A binder for this site on the DOD-type homing endonuclease domain-containing protein from Actinomycetes faces a mostly helical surface where aromatic and aliphatic side chains lie among charged and polar ones. The chemical problem is to cover the greasy groups without stranding the polar ones away from water or a partner.

Target sequence: MFPQHGPGRKHLRKIELTDWQREIVAKYPEQLLRGLFHSDGCRFVNWASKPGRDKRYYYVRYLFSNKSDDIRNILTDALDLLGIAWRRPRWDHIAVSRKDAVGVLDGFVGPKS

Starting minibinder, 74 residues: NRLSRAERRRIADRVLRLFERGAREPGNLRDPEQRRLFIYFARVMRIVIFFGSGDFDLEREFARRFARILREAQ

Here is the predicted structure of the unmutated complex.
Amino acid sequence: MFPQHGPGRKHLRKIELTDWQREIVAKYPEQLLRGLFHSDGCRFVNWASKPGRDKRYYYVRYLFSNKSDDIRNILTDALDLLGIAWRRPRWDHIAVSRKDAVGVLDGFVGPKS
Amino acid sequence: NRLSRAERRRIADRVLRLFERGAREPGNLRDPEQRRLFIYFARVMRIVIFFGSGDFDLEREFARRFARILREAQ
Repeated sequence: MFPQHGPGRKHLRKIELTDWQREIVAKYPEQLLRGLFHSDGCRFVNWASKPGRDKRYYYVRYLFSNKSDDIRNILTDALDLLGIAWRRPRWDHIAVSRKDAVGVLDGFVGPKS
Repeated sequence: NRLSRAERRRIADRVLRLFERGAREPGNLRDPEQRRLFIYFARVMRIVIFFGSGDFDLEREFARRFARILREAQ
């Protein structure tokens, strides 16, 4: 069980972004996302199978892994600003898996790796 | 990356001025988590500006100026 709801390695609250950090997010969100995914993320093709058939269904996702609430919030703030849907599959992960959202990220992140 | 060298220089200078401002905020870099975030943000912006550019001289200038900002904020 992950203690995601209570135990603050950060003393139960995130460190607030300063004005200069918010300015970078507001002015350079696409570039920031490219840099963040390049630093601590990846784009990969995954697969799953359905019961009763030996058929693979391939899908693309971006994954970002960072244990800092502040860094994950920088990422999600930039995603929100650009209207890119995301999920939190684990307490320290942000994922972008919806096809339209992946397509937007591919416009400025994906093909370069 | 379609930035020209002149555009890379302009963005680098603006970003460094933002980091200079951030380094002067009271208590900002005394908190270990804020210091780590400051350094991380600079690494990310370095990638944003210079990845794939081949402009290693300007990238080194950016890194040197950031290191100076961080030292002087001690």

All structures and binding effects here are computed predictions, not measurements. Mutations are always in the binder, and each design is built on the best so far, called the baseline.

V44M lengthens a helix 2 side chain whose partners are unknown, since the starting binder cannot be placed reliably on the target. Compared with the start, it produces equivalent predicted binding. Placement remains uncertain, and V44 stays.

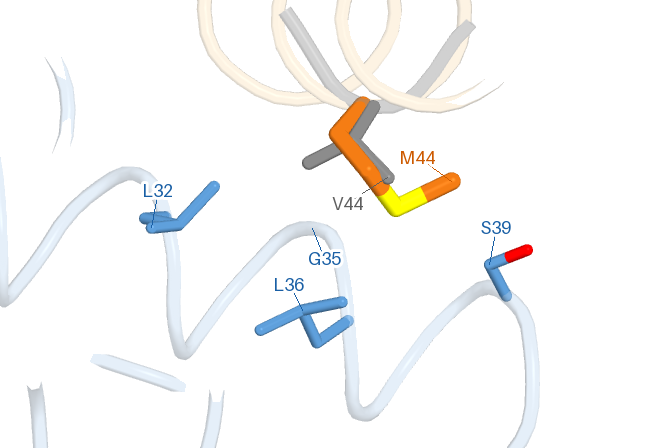
V44M near target L32, G35, L36 and S39, with the old side chain gray, the new one orange and target residues blue. In every panel, a dashed line is a polar contact in that particular model; the description keeps to bonds found in a majority of the models.

L18I moves a side-chain branch in helix 1, again with no known contacts beforehand. Computationally, this design compares favorably with the start and becomes the baseline. The binder now has a defined position, with I18 against target W20, E23 and I24. Isoleucine's shape probably suits this patch better than leucine's.

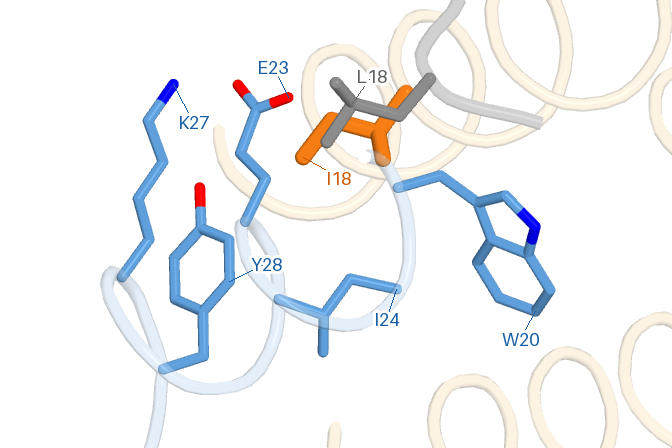
L18I beside target W20, E23 and I24.

Consider F51R, at a loop residue that grazes target K112. It leaves predicted binding about the same, so F51 stays. The arginine only brushes target H38 and K112, while binder F41 picks up target I71.

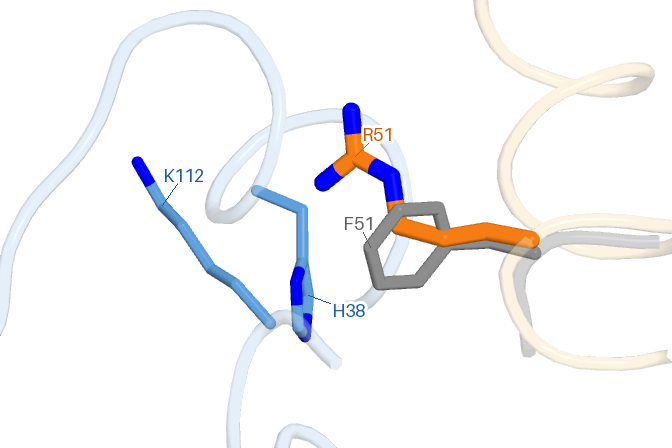
F51R with target H38 and K112.

I18M/Q34L changes the isoleucine lying on target W20, E23 and I24, and a helix 2 glutamine skimming target T18, Q21 and D70. Binding is expected to decrease relative to the baseline. No dependable complex emerges. Losing isoleucine's shape is a plausible cause, but either mutation could be responsible.

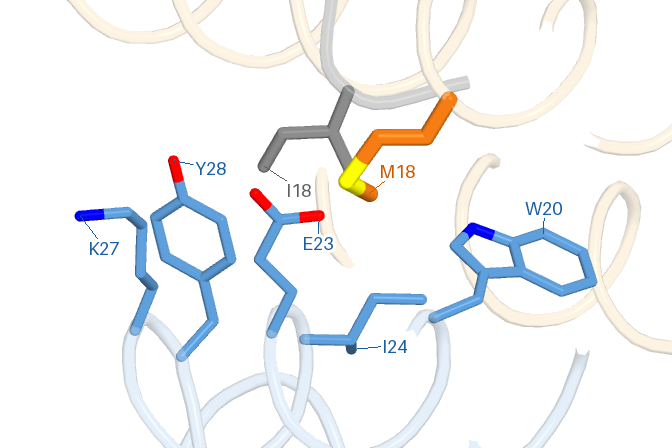
I18M near target W20, E23 and I24.

L37F puts a ring in place of a helix 2 leucine that rests on target D70 and I71. Carrying it, the binder is predicted to bind worse than the baseline. Its placement becomes uncertain, perhaps because phenylalanine is too bulky here.

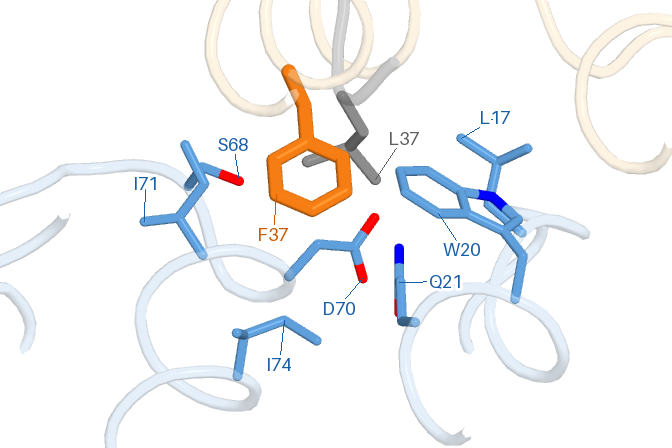
L37F among target W20, D70, I71 and I74.

R36W replaces a helix 2 arginine with no lasting target partner. With it, the modelled hold is essentially unchanged, and R36 stays. The tryptophan and binder F41 both reach target I71, and binder E25 hydrogen bonds to the backbone of target W20. These added contacts bring no evident benefit.

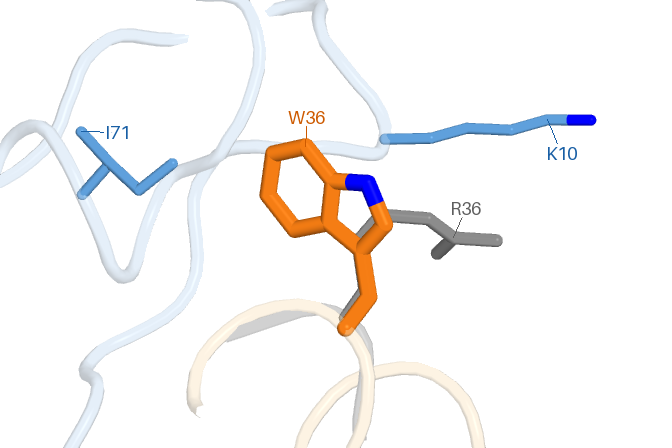
R36W with target K10 and I71.

Y40L removes a helix 2 tyrosine that lies against target L36 and I71 and hydrogen bonds to target D40. It produces looser predicted binding than the baseline, with no reliable placement. Leucine offers neither the broad ring nor the hydroxyl, and either loss may matter.

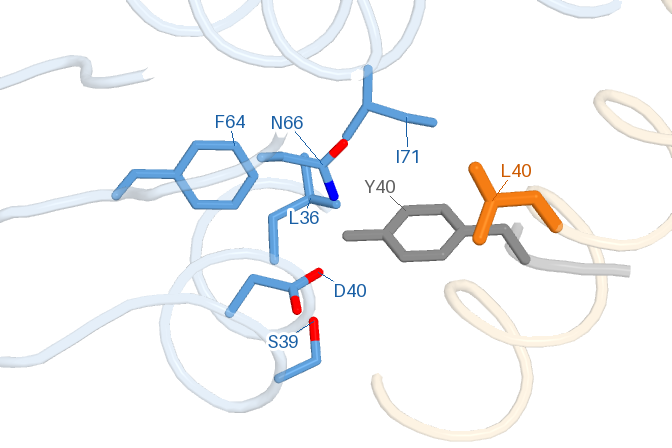
Y40L near target L36, D40 and I71.

L37G strips away the side chain that meets target D70 and I71. Computationally, this design compares unfavorably with the baseline, and its contacts cannot be assigned. Glycine gives up packing and can destabilize a helix. Taken with L37F, this suggests a spot suited to a medium-sized aliphatic group.

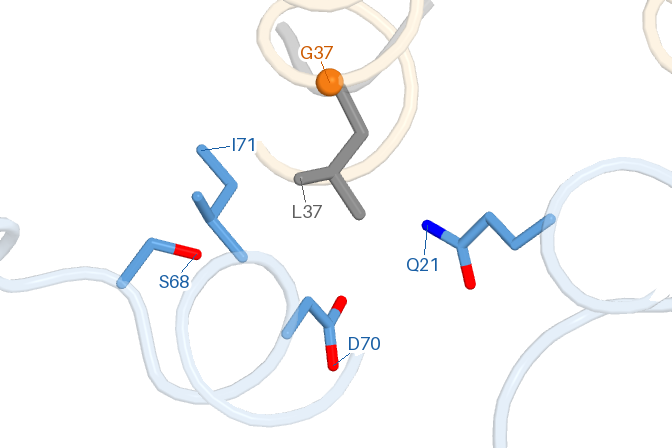
L37G beside target Q21, S68, D70 and I71.

Next is N28Y, at a loop asparagine in faint contact with target T18 and W20. It hurts predicted binding and leaves the complex poorly defined. The asparagine's slight contacts do not explain the loss.

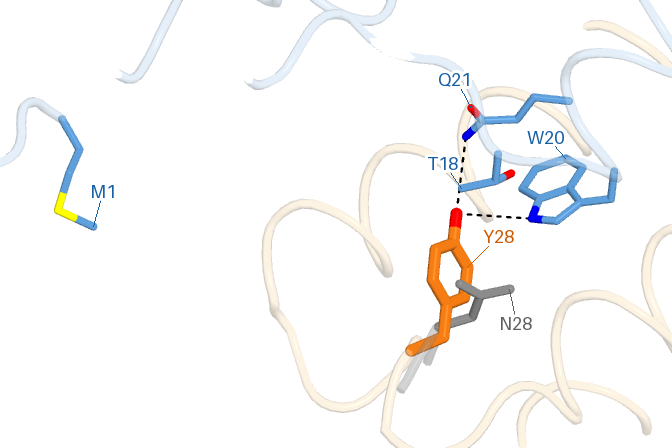
N28Y near target T18, W20 and Q21.

I18V/M45L shortens the isoleucine on target W20, E23 and I24 and swaps a helix 2 methionine that brushes target I24, Y28 and L32. Binding is expected to fall below the baseline. The binder has no settled position. Valine may be too short for the patch, though the pair does not isolate it.

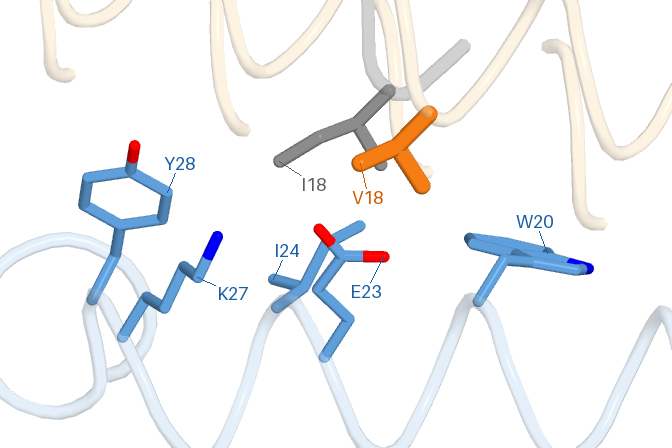
I18V with target W20, E23 and I24.

F38A removes a helix 2 ring that leans on target W20. Carrying it, the binder is modelled to bind worse than the baseline. No trustworthy arrangement results, plausibly because alanine leaves part of the tryptophan uncovered.

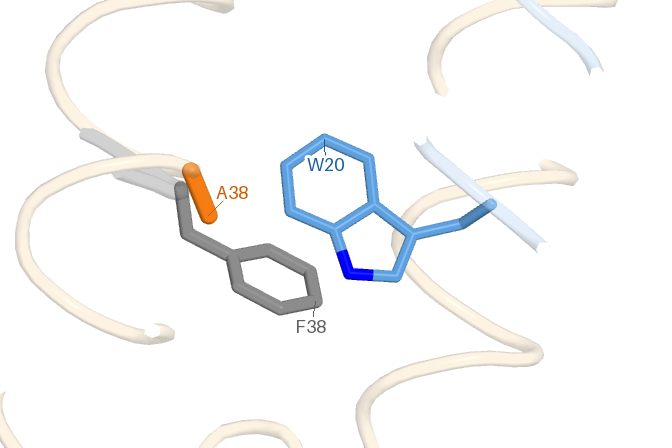
F38A beside target W20.

F41I trades an aromatic for a branched aliphatic residue where helix 2 meets target W20, L32 and I74. With it, the predicted hold tightens greatly, and the baseline now carries L18I/F41I. I41 keeps target W20 and I74, while binder V15 gains target I24 and binder V48 gains target R34. The smaller side chain may let both helices seat more closely.

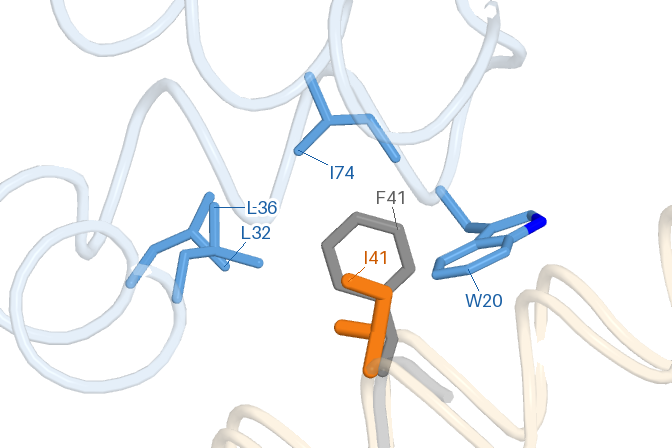
F41I among target W20, L32, L36 and I74.

I18K/Q34T alters the isoleucine on target W20, E23 and I24, and the glutamine that now hydrogen bonds to target Q21. The pair produces far looser predicted binding than the baseline, and the complex loses definition. A charge on a greasy patch is probably costly, and threonine may be too short for the hydrogen bond.

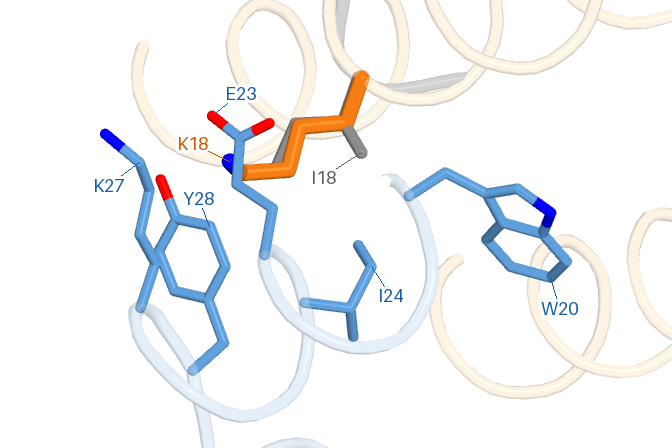
I18K near target W20, E23 and I24.

R14D/V48G changes a helix 1 arginine that rests on target Y28, close to the like charge of target K27, and a helix 2 valine against target Q31 and R34. Computationally, the design compares favorably with the baseline, and both mutations are carried forward. D14 forms a salt bridge with target K27 and both touches and hydrogen bonds to target Y28. The G48 backbone hydrogen bonds to target R34. Binder I41 and V44 gain target L32, and binder M45 shifts from target Y28 to I24. Turning repulsion into attraction and removing bulk could both help, but their shares cannot be separated.

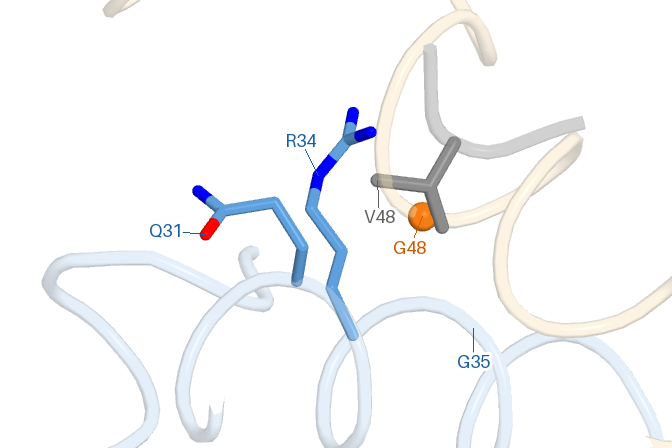
V48G with target Q31, R34 and G35.

Now take N28F/M45L, at the loop residue grazing target T18 and W20 and the methionine now against target I24, Q31 and L32. Predicted binding hardly changes, and the baseline stands. F28 lies on target W20 and L45 keeps the methionine's partners, but binder L37 loses target W20, so gain and loss may cancel.

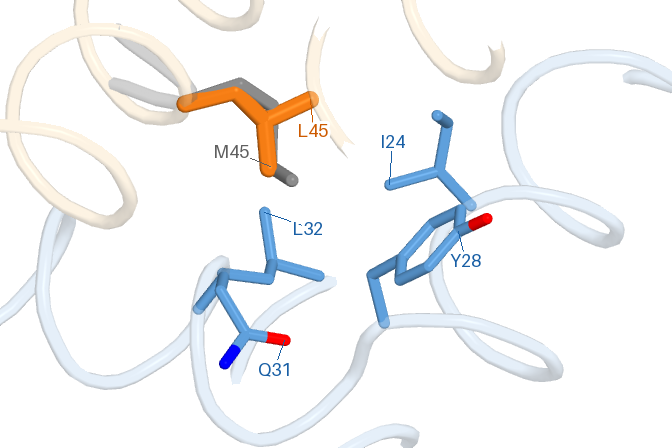
M45L among target I24, Y28, Q31 and L32.

R2V replaces a loop arginine that hydrogen bonds to the backbone of target G107. Binding is expected to stay level, and R2 is retained. Valine finds no steady partner, suggesting that this hydrogen bond is worth little.

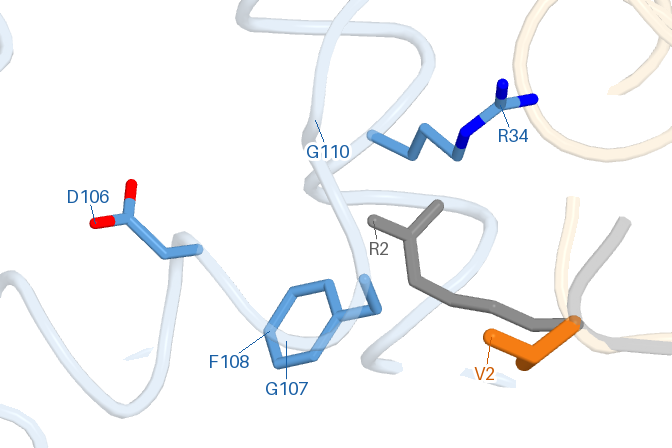
R2V near target D106, G107 and F108.

I11Y/V15I enlarges two helix 1 residues that touch target Y28, with V15 also meeting target I24. Carrying both, the binder is predicted to bind like the baseline, which stands. The old contacts persist, Y11 and binder L3 reach target Q31, and binder N1 meets target F108. The smaller residues apparently suffice.

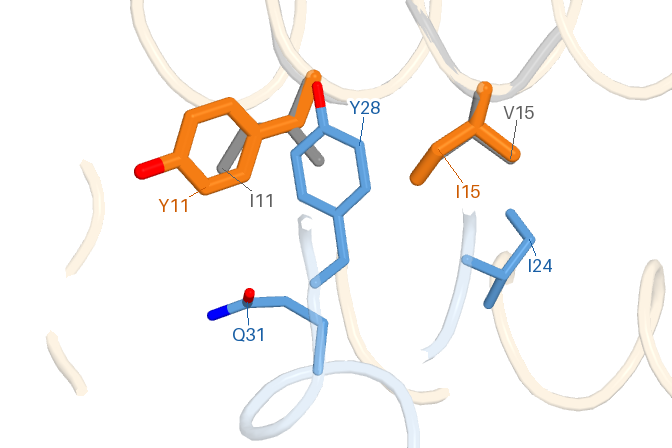
I11Y/V15I beside target I24, Y28 and Q31.

F38Y adds a hydroxyl to the ring on target W20. With it, the computed hold is about the same, and F38 stays. Y38 still covers the tryptophan, which, given F38A, suggests that the ring is what counts. Elsewhere, binder I18 gains target Y28, binder L37 loses target W20, and binder E25 meets the like-charged target D19.

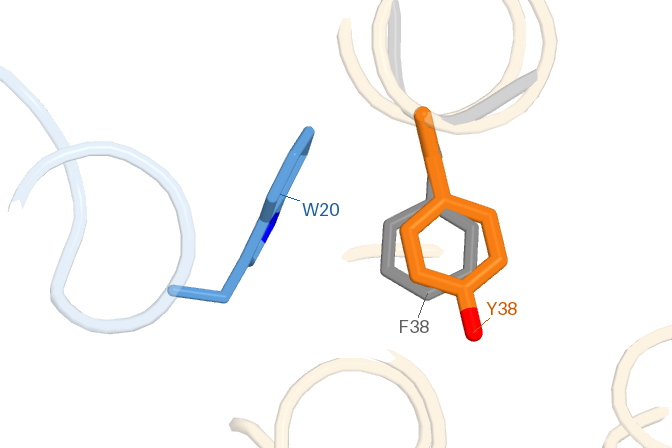
F38Y with target W20.

V44A/F51K trims a valine on target L32, G35 and L36, and replaces a phenylalanine that now touches target H38 and makes a backbone hydrogen bond to target R34. The pair produces equivalent predicted binding and is not adopted. A44 keeps target G35 and L36 but loses L32, while binder F19 gains target I24. K51 preserves the old interactions, as is plausible when the hydrogen bond comes from the backbone.

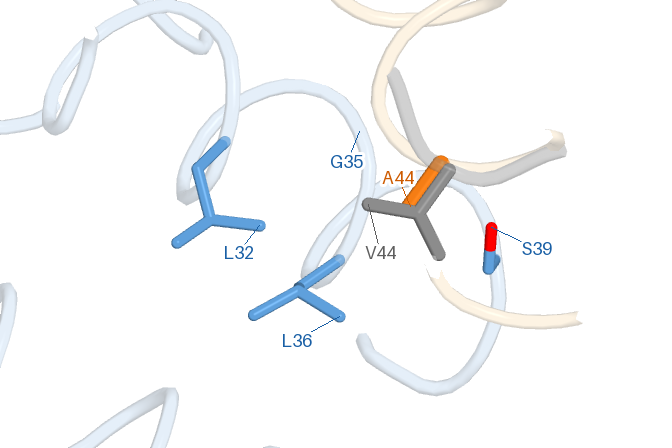
V44A near target L32, G35, L36 and S39.

The best design overall is R14D/L18I/F41I/V48G, predicted to bind far better than the start and with a well-defined interface.

Final sequence: NRLSRAERRRIADDVLRIFERGAREPGNLRDPEQRRLFIYIARVMRIGIFFGSGDFDLEREFARRFARILREAQ

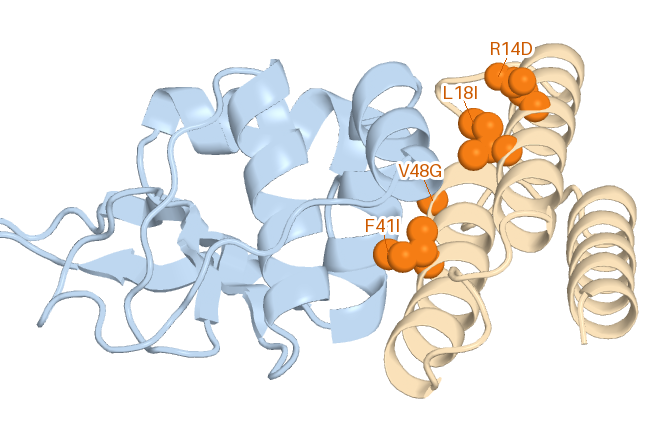
The final complex, target pale blue and binder pale orange, with side chains that differ from the start as orange spheres.

The predictions favor a closely fitted hydrophobic core over target W20, I24, L32, I71 and I74. On the binder, that means isoleucine at 18 and 41, leucine at 37, an aromatic ring at 38, and tyrosine at 40, which also hydrogen bonds to target D40. Around this core they favor an acid at binder position 14, facing target K27 and Y28, together with glycine at 48 beside target R34. Binder positions 2, 11, 15, 36, 44 and 51 tolerate the substitutions tried, and extra contacts there bring no predicted gain.

The changes to avoid in the binder are a ring or glycine at 37, phenylalanine at 41, loss of the ring at 38 or 40, and tyrosine at 28. Leucine at 18 is also disfavored. On the weaker evidence of paired mutations, so are the other replacements tried at 18, especially lysine, and a positive charge facing target K27.